# Fitting a nanobody to a cat flea export protein

The target is the NTF2-related export protein 2-like of the cat flea, *Ctenocephalides felis*, or possibly one domain of it. The site of interest spans helices, strands and nearby loops.

Target sequence: MEQIDNNTACQVAEAFVKVYYETMDKRRHGMADLYLDTGILVWNGNSSSGKEAIQKYLSDLPPSEHLTLTLDAQPVTGEEVGSQPTVLITVSGRVKYNPESTNVTRIPFFQNFLLTCQAGIWYIVSDTVRHQR

The binder is a nanobody of 117 residues, numbered sequentially along its chain rather than by an antibody scheme.

Starting sequence: QVQLVESGGGLVQPGGSLRLSCAASRSLDDLFSMGWYRQAPGKERESVASHPLIGPEQYADSVKGRFTISRDNAKNTVYLQMNSLKPEDTAVYYCTTKEMGEKDYSWGQGTQVTVSS

Backbone model:
Amino acid sequence: MEQIDNNTACQVAEAFVKVYYETMDKRRHGMADLYLDTGILVWNGNSSSGKEAIQKYLSDLPPSEHLTLTLDAQPVTGEEVGSQPTVLITVSGRVKYNPESTNVTRIPFFQNFLLTCQAGIWYIVSDTVRHQR
Amino acid sequence: QVQLVESGGGLVQPGGSLRLSCAASRSLDDLFSMGWYRQAPGKERESVASHPLIGPEQYADSVKGRFTISRDNAKNTVYLQMNSLKPEDTAVYYCTTKEMGEKDYSWGQGTQVTVSS
Repeated sequence: MEQIDNNTACQVAEAFVKVYYETMDKRRHGMADLYLDTGILVWNGNSSSGKEAIQKYLSDLPPSEHLTLTLDAQPVTGEEVGSQPTVLITVSGRVKYNPESTNVTRIPFFQNFLLTCQAGIWYIVSDTVRHQR
Repeated sequence: QVQLVESGGGLVQPGGSLRLSCAASRSLDDLFSMGWYRQAPGKERESVASHPLIGPEQYADSVKGRFTISRDNAKNTVYLQMNSLKPEDTAVYYCTTKEMGEKDYSWGQGTQVTVSS
């Protein structure tokens, strides 16, 4: 099993979170590329499995503008995650949907990512998000 | 679909340097990854360097420490700086990218690099 230290996990997480939310907000059509072929998205309890299902689900959501407020990252070890470097990322923040409209609502959100590295490239294994209404 | 145009190839002596350029027809921020491949006569195309969207730049073992991939977002251009060139580096070099949301990679037409005395 290959392990990464806490500093590397934080560096990966900071880069990933920037890319994730910029892609989500500005380049939504590219979201599937961030996931493994077997990646899983759980959006307020709604599960999508695989790149095509995930892309369709996310593309059907309204335009968004995310503001991240907290970021935590830790390396994950153990037999359950296999031999590839793995990082758990936890994000909290606020998001505006339909940010160009006159009735903009800010919604708190909490999101967890499990990332793994394959051939030097980090991909999402699982992505779980919850919004507070 | 994005268009890629390579330039900067040529004939160089062993130990010399070349800088390849790959100009893209759209913003590099719209591209999932950028990379360089090469193909020598009679051999299969092989990866040389890549700049993934997330994670560090990657290099083939045969070019580590000699080649450097970089980007200039203002010019929508990716570079491959090739130093300490060897005859084994002789090949056609191709720029490649995957545009976000597209299934297939886009490729340039290639630029010839020849390293010989």

Structures and outcomes here are computed, not measured, and reflect how a prediction model judges each variant's interface. The starting design has no reliable position on the target. Each mutant is built on the best design so far and compared with it.

## CDR1 and CDR2

F32K swaps the binder's Phe32, in CDR1, for lysine. With no settled complex, the phenylalanine has no known partners. Does F32K improve predicted binding?

No, it makes predicted binding worse. The mutant also fails to settle on the target, so no contacts can explain the result. Phe32 stays.

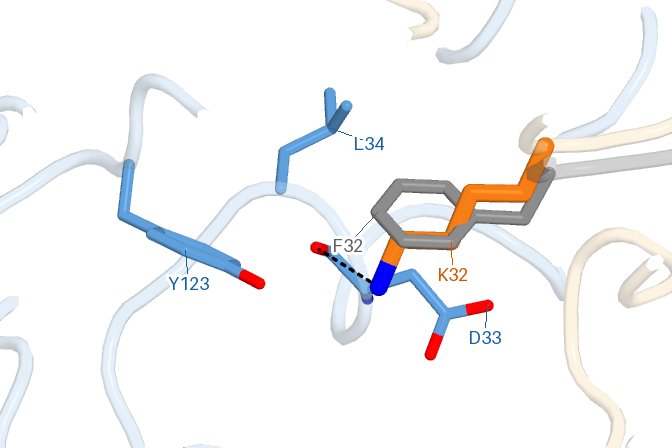
F32K near target Asp33, Leu34 and Tyr123, with the old side chain gray, the new one orange and the target's residues blue. Here and below, any dashes link polar atoms that lie close in one sampled model; the text counts only contacts that most of the models share.

P56T replaces the binder's Pro56 in CDR2, likewise without known partners. Is the mutant predicted to be a stronger binder, a weaker binder or unchanged?

It is predicted to be much stronger, and becomes the best design so far. The nanobody now docks, and Thr56 forms a backbone-to-backbone hydrogen bond with target Gly120. Proline lacks a backbone NH and restricts the chain's shape, so removing it probably lets CDR2 pair with the target's backbone.

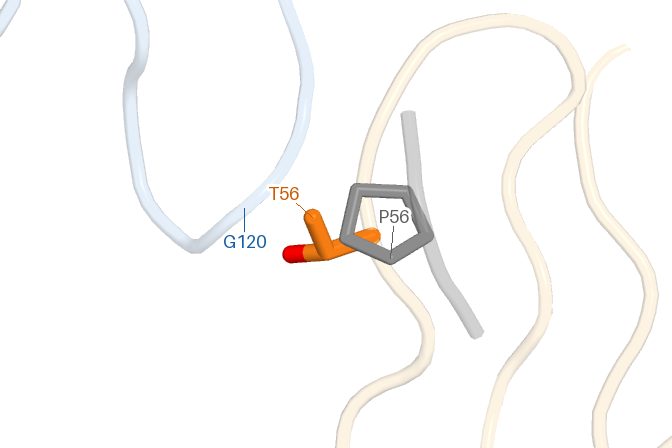
P56T beside target Gly120.

In the docked design, the binder's Phe32 rests against target Asp33, Ile121 and Tyr123. Is F32R likely to harm binding?

Yes, the predicted harm is large, and the substitution is dropped. Arg32 hydrogen-bonds to the backbones of target Asp33 and Trp122, but the ring's packing is gone. Since lysine also fared worse, this largely hydrophobic spot seems to suit an aromatic ring better than a flexible, charged chain.

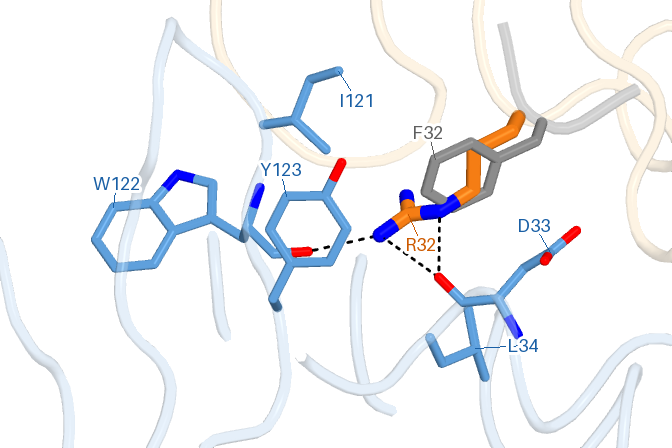
F32R among target Asp33, Leu34, Ile121, Trp122 and Tyr123.

The binder's Ile54, in CDR2, lies against target Phe16 and Val19 and pairs its backbone with that of target Trp122. Does I54W improve modelled binding?

No, modelled binding worsens, so Ile54 remains. The tryptophan touches target Val19, Leu34, Ile121 and Trp122, but loses Phe16, and a side-chain hydrogen bond to Trp122's backbone replaces the backbone pairing. The large ring probably cannot fit without shifting the loop.

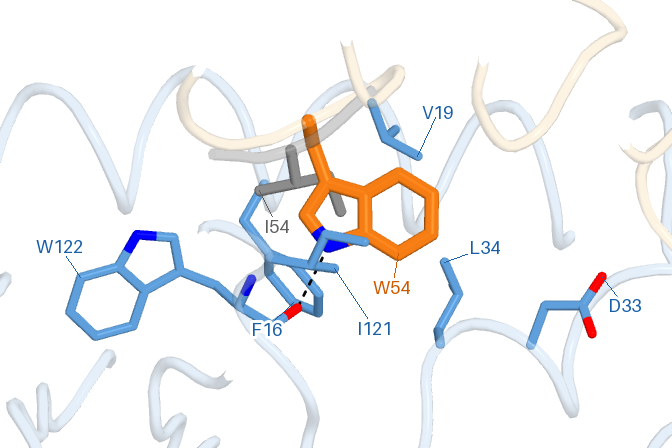
I54W among target Phe16, Val19, Asp33, Leu34, Ile121 and Trp122.

## In and around the helical face

In CDR3, the binder's Met100 touches target Thr23 and Gly30. Should M100L be sorted as a stronger binder, a weaker binder or no change?

It is a stronger binder in the prediction, and is carried forward. Leu100 leaves those partners and leans on target Asp33. Leucine is shorter and less flexible than methionine, which may help CDR3 settle beside that aspartate.

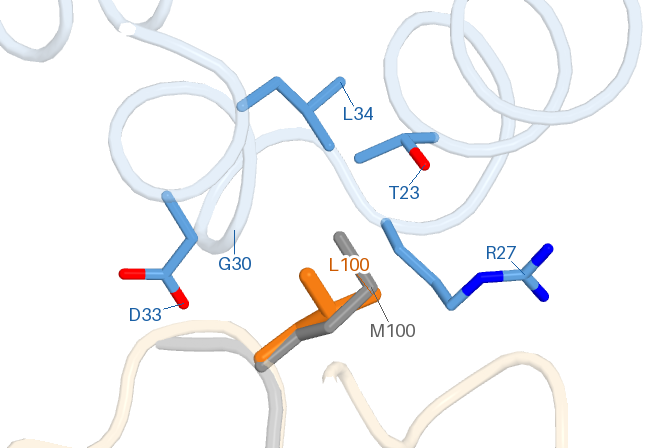
M100L near target Thr23, Arg27, Gly30, Asp33 and Leu34.

The binder's Ile54 now touches target Phe16, Val19 and Trp122, with its backbone pairing intact. Is I54L likely to be harmful?

No, it is predicted to be beneficial, and joins the best design so far. Leu54 keeps target Phe16, Val19 and the backbone bond, while trading side-chain contact with Trp122 for Ala15. Leucine branches one carbon farther from the backbone than isoleucine, which appears to fit the helix surface better.

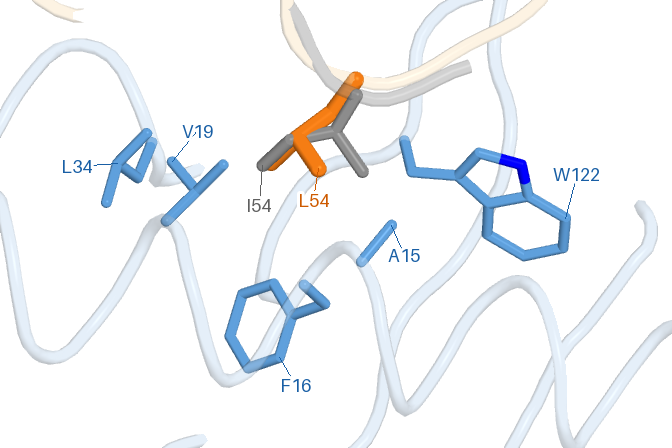
I54L among target Ala15, Phe16, Val19, Leu34 and Trp122.

The binder's Met34, in CDR1, makes no lasting contact with the target. Does M34S improve predicted binding?

No, the prediction is roughly neutral, and Met34 is retained. Serine does not reach the target either. This position usually faces a nanobody's core, so an unchanged interface says little about the effect on folding.

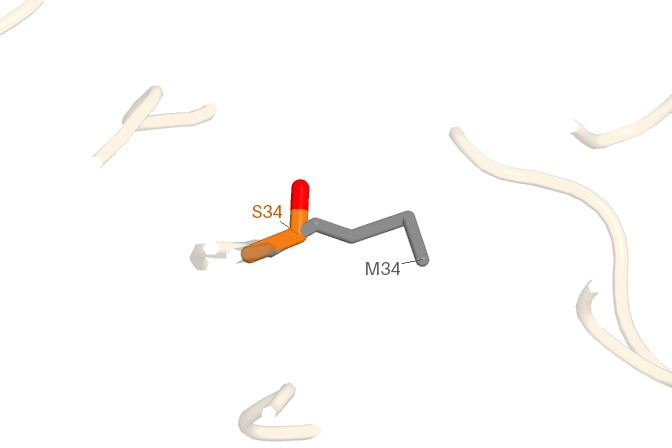
M34S, with no target residue close enough to draw.

The binder's Gly101, in CDR3, hydrogen-bonds through its backbone to target Asp33. Is G101S expected to bind more strongly, more weakly or about the same?

It is expected to bind much more weakly, so glycine stays. Ser101 keeps the bond and adds contact with target His29, so the contacts do not explain the loss. Perhaps the loop needs a backbone shape that only glycine adopts easily.

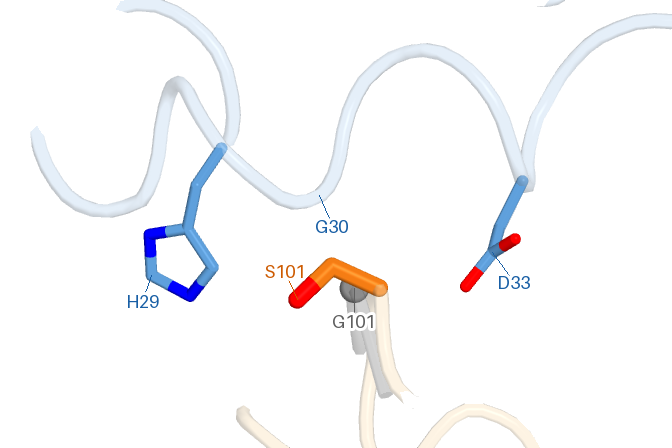
G101S near target His29, Gly30 and Asp33.

## Around the edges of the site

One mutant combines T56Y and E57P in CDR2 with K98R in CDR3. The binder's Thr56 pairs with the backbone of target Gly120, its Glu57 has no consistent partner, and its Lys98 forms a salt bridge with target Asp33. Is the combination likely to harm binding?

No, it is predicted to help, and all three substitutions are kept. Tyr56 preserves the backbone bond, lies against target Cys117, Gly120 and Trp122, and hydrogen-bonds to Trp122. Pro57 stays clear of the target, while Arg98 maintains the salt bridge. The tyrosine's added contacts are a plausible cause, but a stiffer loop or a better-placed charge could contribute, and no mutant separates them.

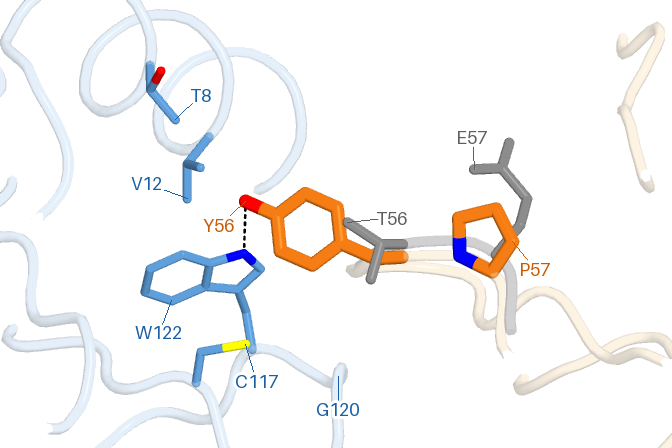
T56Y and E57P near target Thr8, Val12, Cys117, Gly120 and Trp122.

The binder's Tyr105, in CDR3, has no regular partner on the target. Does Y105L improve computed binding?

No, computed binding is about the same, and tyrosine is retained. Leucine also stays off the target, suggesting that this position contributes little to the interface.

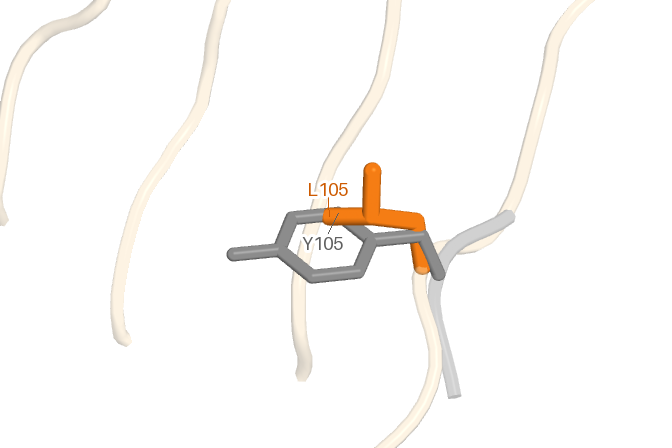
Y105L, with no target residue near enough to show.

The binder's Leu53, in CDR2, rests on target Val19. Does the prediction sort L53S as stronger, weaker or unchanged?

It is predicted to be a weaker binder, and is set aside. Ser53 makes no lasting contact with the target. A short, polar side chain presumably cannot cover the hydrophobic valine as leucine does.

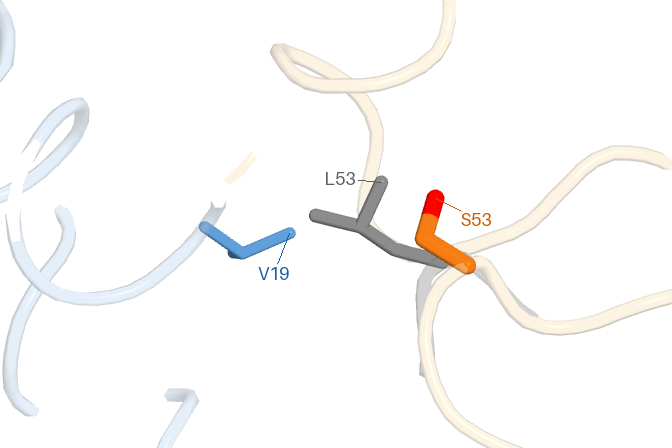
L53S beside target Val19.

The binder's Leu100 leans on target Asp33. Is L100Y likely to be harmful?

No, it is predicted to be neutral, so Leu100 remains. Tyrosine keeps target Asp33 and reaches Val19 and Leu34, and a close approach of like charges between binder Asp29 and target Glu22 disappears. Both changes look helpful, so the contacts do not explain the lack of gain. Leucine and tyrosine do share the Asp33 contact that methionine lacked, which may matter more than size.

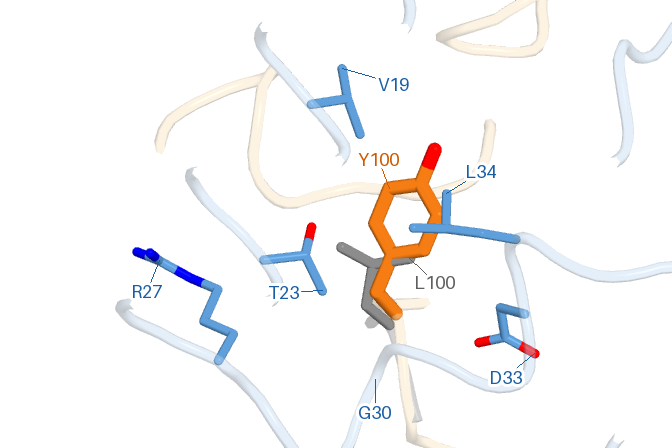
L100Y among target Val19, Thr23, Arg27, Gly30, Asp33 and Leu34.

## CDR2 between helix and strand

The binder's Gly55 only grazes target Gly120, Ile121 and Trp122. Does G55M improve predicted binding?

No, it makes predicted binding far worse, and glycine is kept. The model can no longer place the nanobody reliably. Position 55 lies between two residues that pair with the target's backbone, where there is probably little room for a side chain.

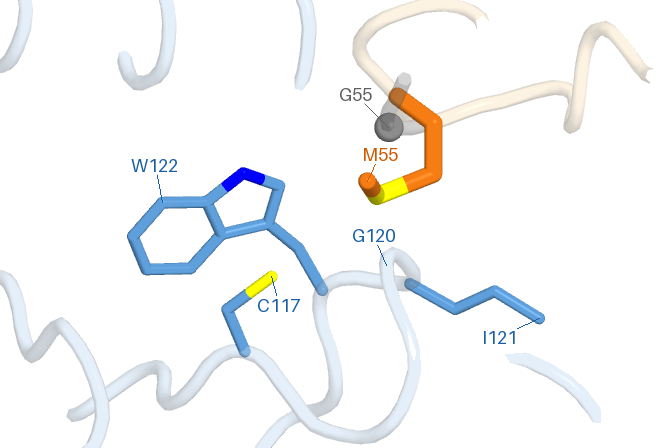
G55M near target Cys117, Gly120, Ile121 and Trp122.

The binder's Leu54 touches target Ala15, Phe16 and Val19 and pairs with the backbone of Trp122. With the other substitutions in place, is L54I predicted to be stronger, weaker or unchanged?

It is predicted to be weaker, so Leu54 stays. Isoleucine keeps the backbone bond but again trades target Ala15 for Trp122. The same preference in two backgrounds supports the idea that side-chain shape matters here, even at equal size.

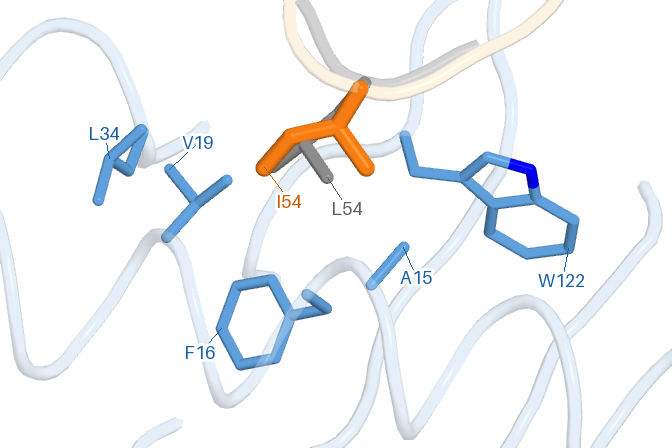
L54I among target Ala15, Phe16, Val19, Leu34 and Trp122.

G55F puts an aromatic ring in place of the binder's Gly55, which just brushes target Gly120, Ile121 and Trp122. Is it likely to harm binding?

Yes, the predicted loss is large, and the substitution is dropped. Phe55 reaches target Ala15, but binder Leu54 loses both Ala15 and its backbone bond to Trp122, and binder Tyr56 loses target Cys117. As with methionine, the added bulk seems to pry CDR2 away from the strand.

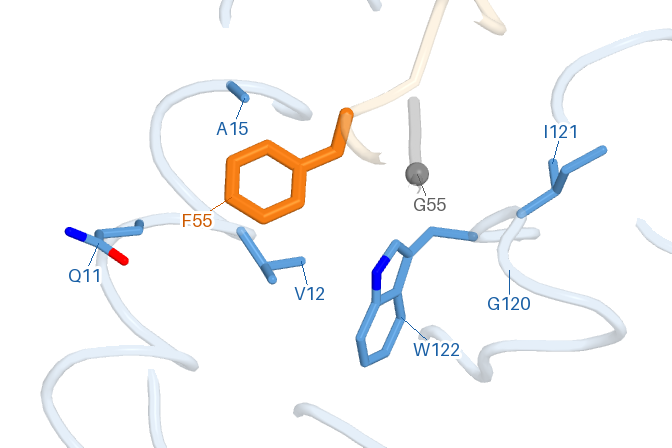
G55F among target Gln11, Val12, Ala15, Gly120, Ile121 and Trp122.

## The assembled interface

The best design overall carries I54L, P56Y (by way of threonine), E57P, K98R and M100L. It is predicted to bind far better than the start, with a confidently modelled interface.

Final sequence: QVQLVESGGGLVQPGGSLRLSCAASRSLDDLFSMGWYRQAPGKERESVASHPLLGYPQYADSVKGRFTISRDNAKNTVYLQMNSLKPEDTAVYYCTTRELGEKDYSWGQGTQVTVSS

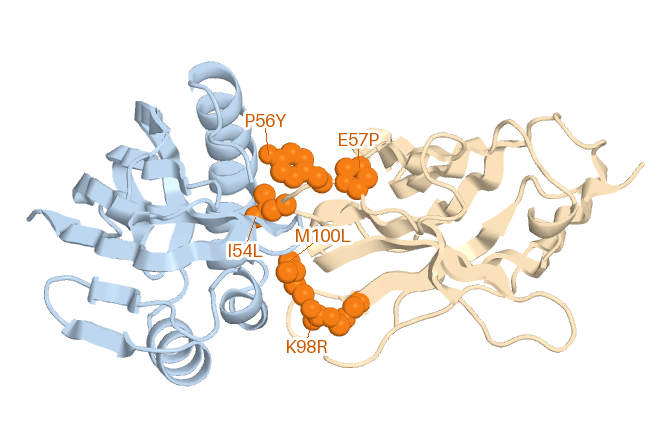
The final complex, with the target pale blue, the binder pale orange and side chains that differ from the start shown as orange spheres.

## What this target wants

The predictions favor a CDR2 that pairs its backbone with target Trp122 and Gly120, through binder positions 54 and 56. They favor leucine at 53 over target Val19, leucine at 54 against target Ala15, Phe16 and Val19, and glycine at 55. Position 56 needs a residue that allows backbone pairing: threonine serves, and tyrosine adds packing, although it was tested only alongside other substitutions.

Target Asp33 is the other focus. The favored binder meets it with a positive charge at 98, leucine or tyrosine at 100, the backbone of Gly101, and the ring of Phe32, which also covers target Ile121 and Tyr123. Binder Asp29 and Asp30 form salt bridges with target Lys18 and Arg27, and binder Pro52 touches target Ile121, but these positions are untested.

The predictions argue against proline at 56, bulk at 55, serine at 53 or 101, tryptophan or isoleucine at 54, and a positive charge at 32. Extra contacts alone bring no reliable gain, least of all when they disturb the backbone pairing.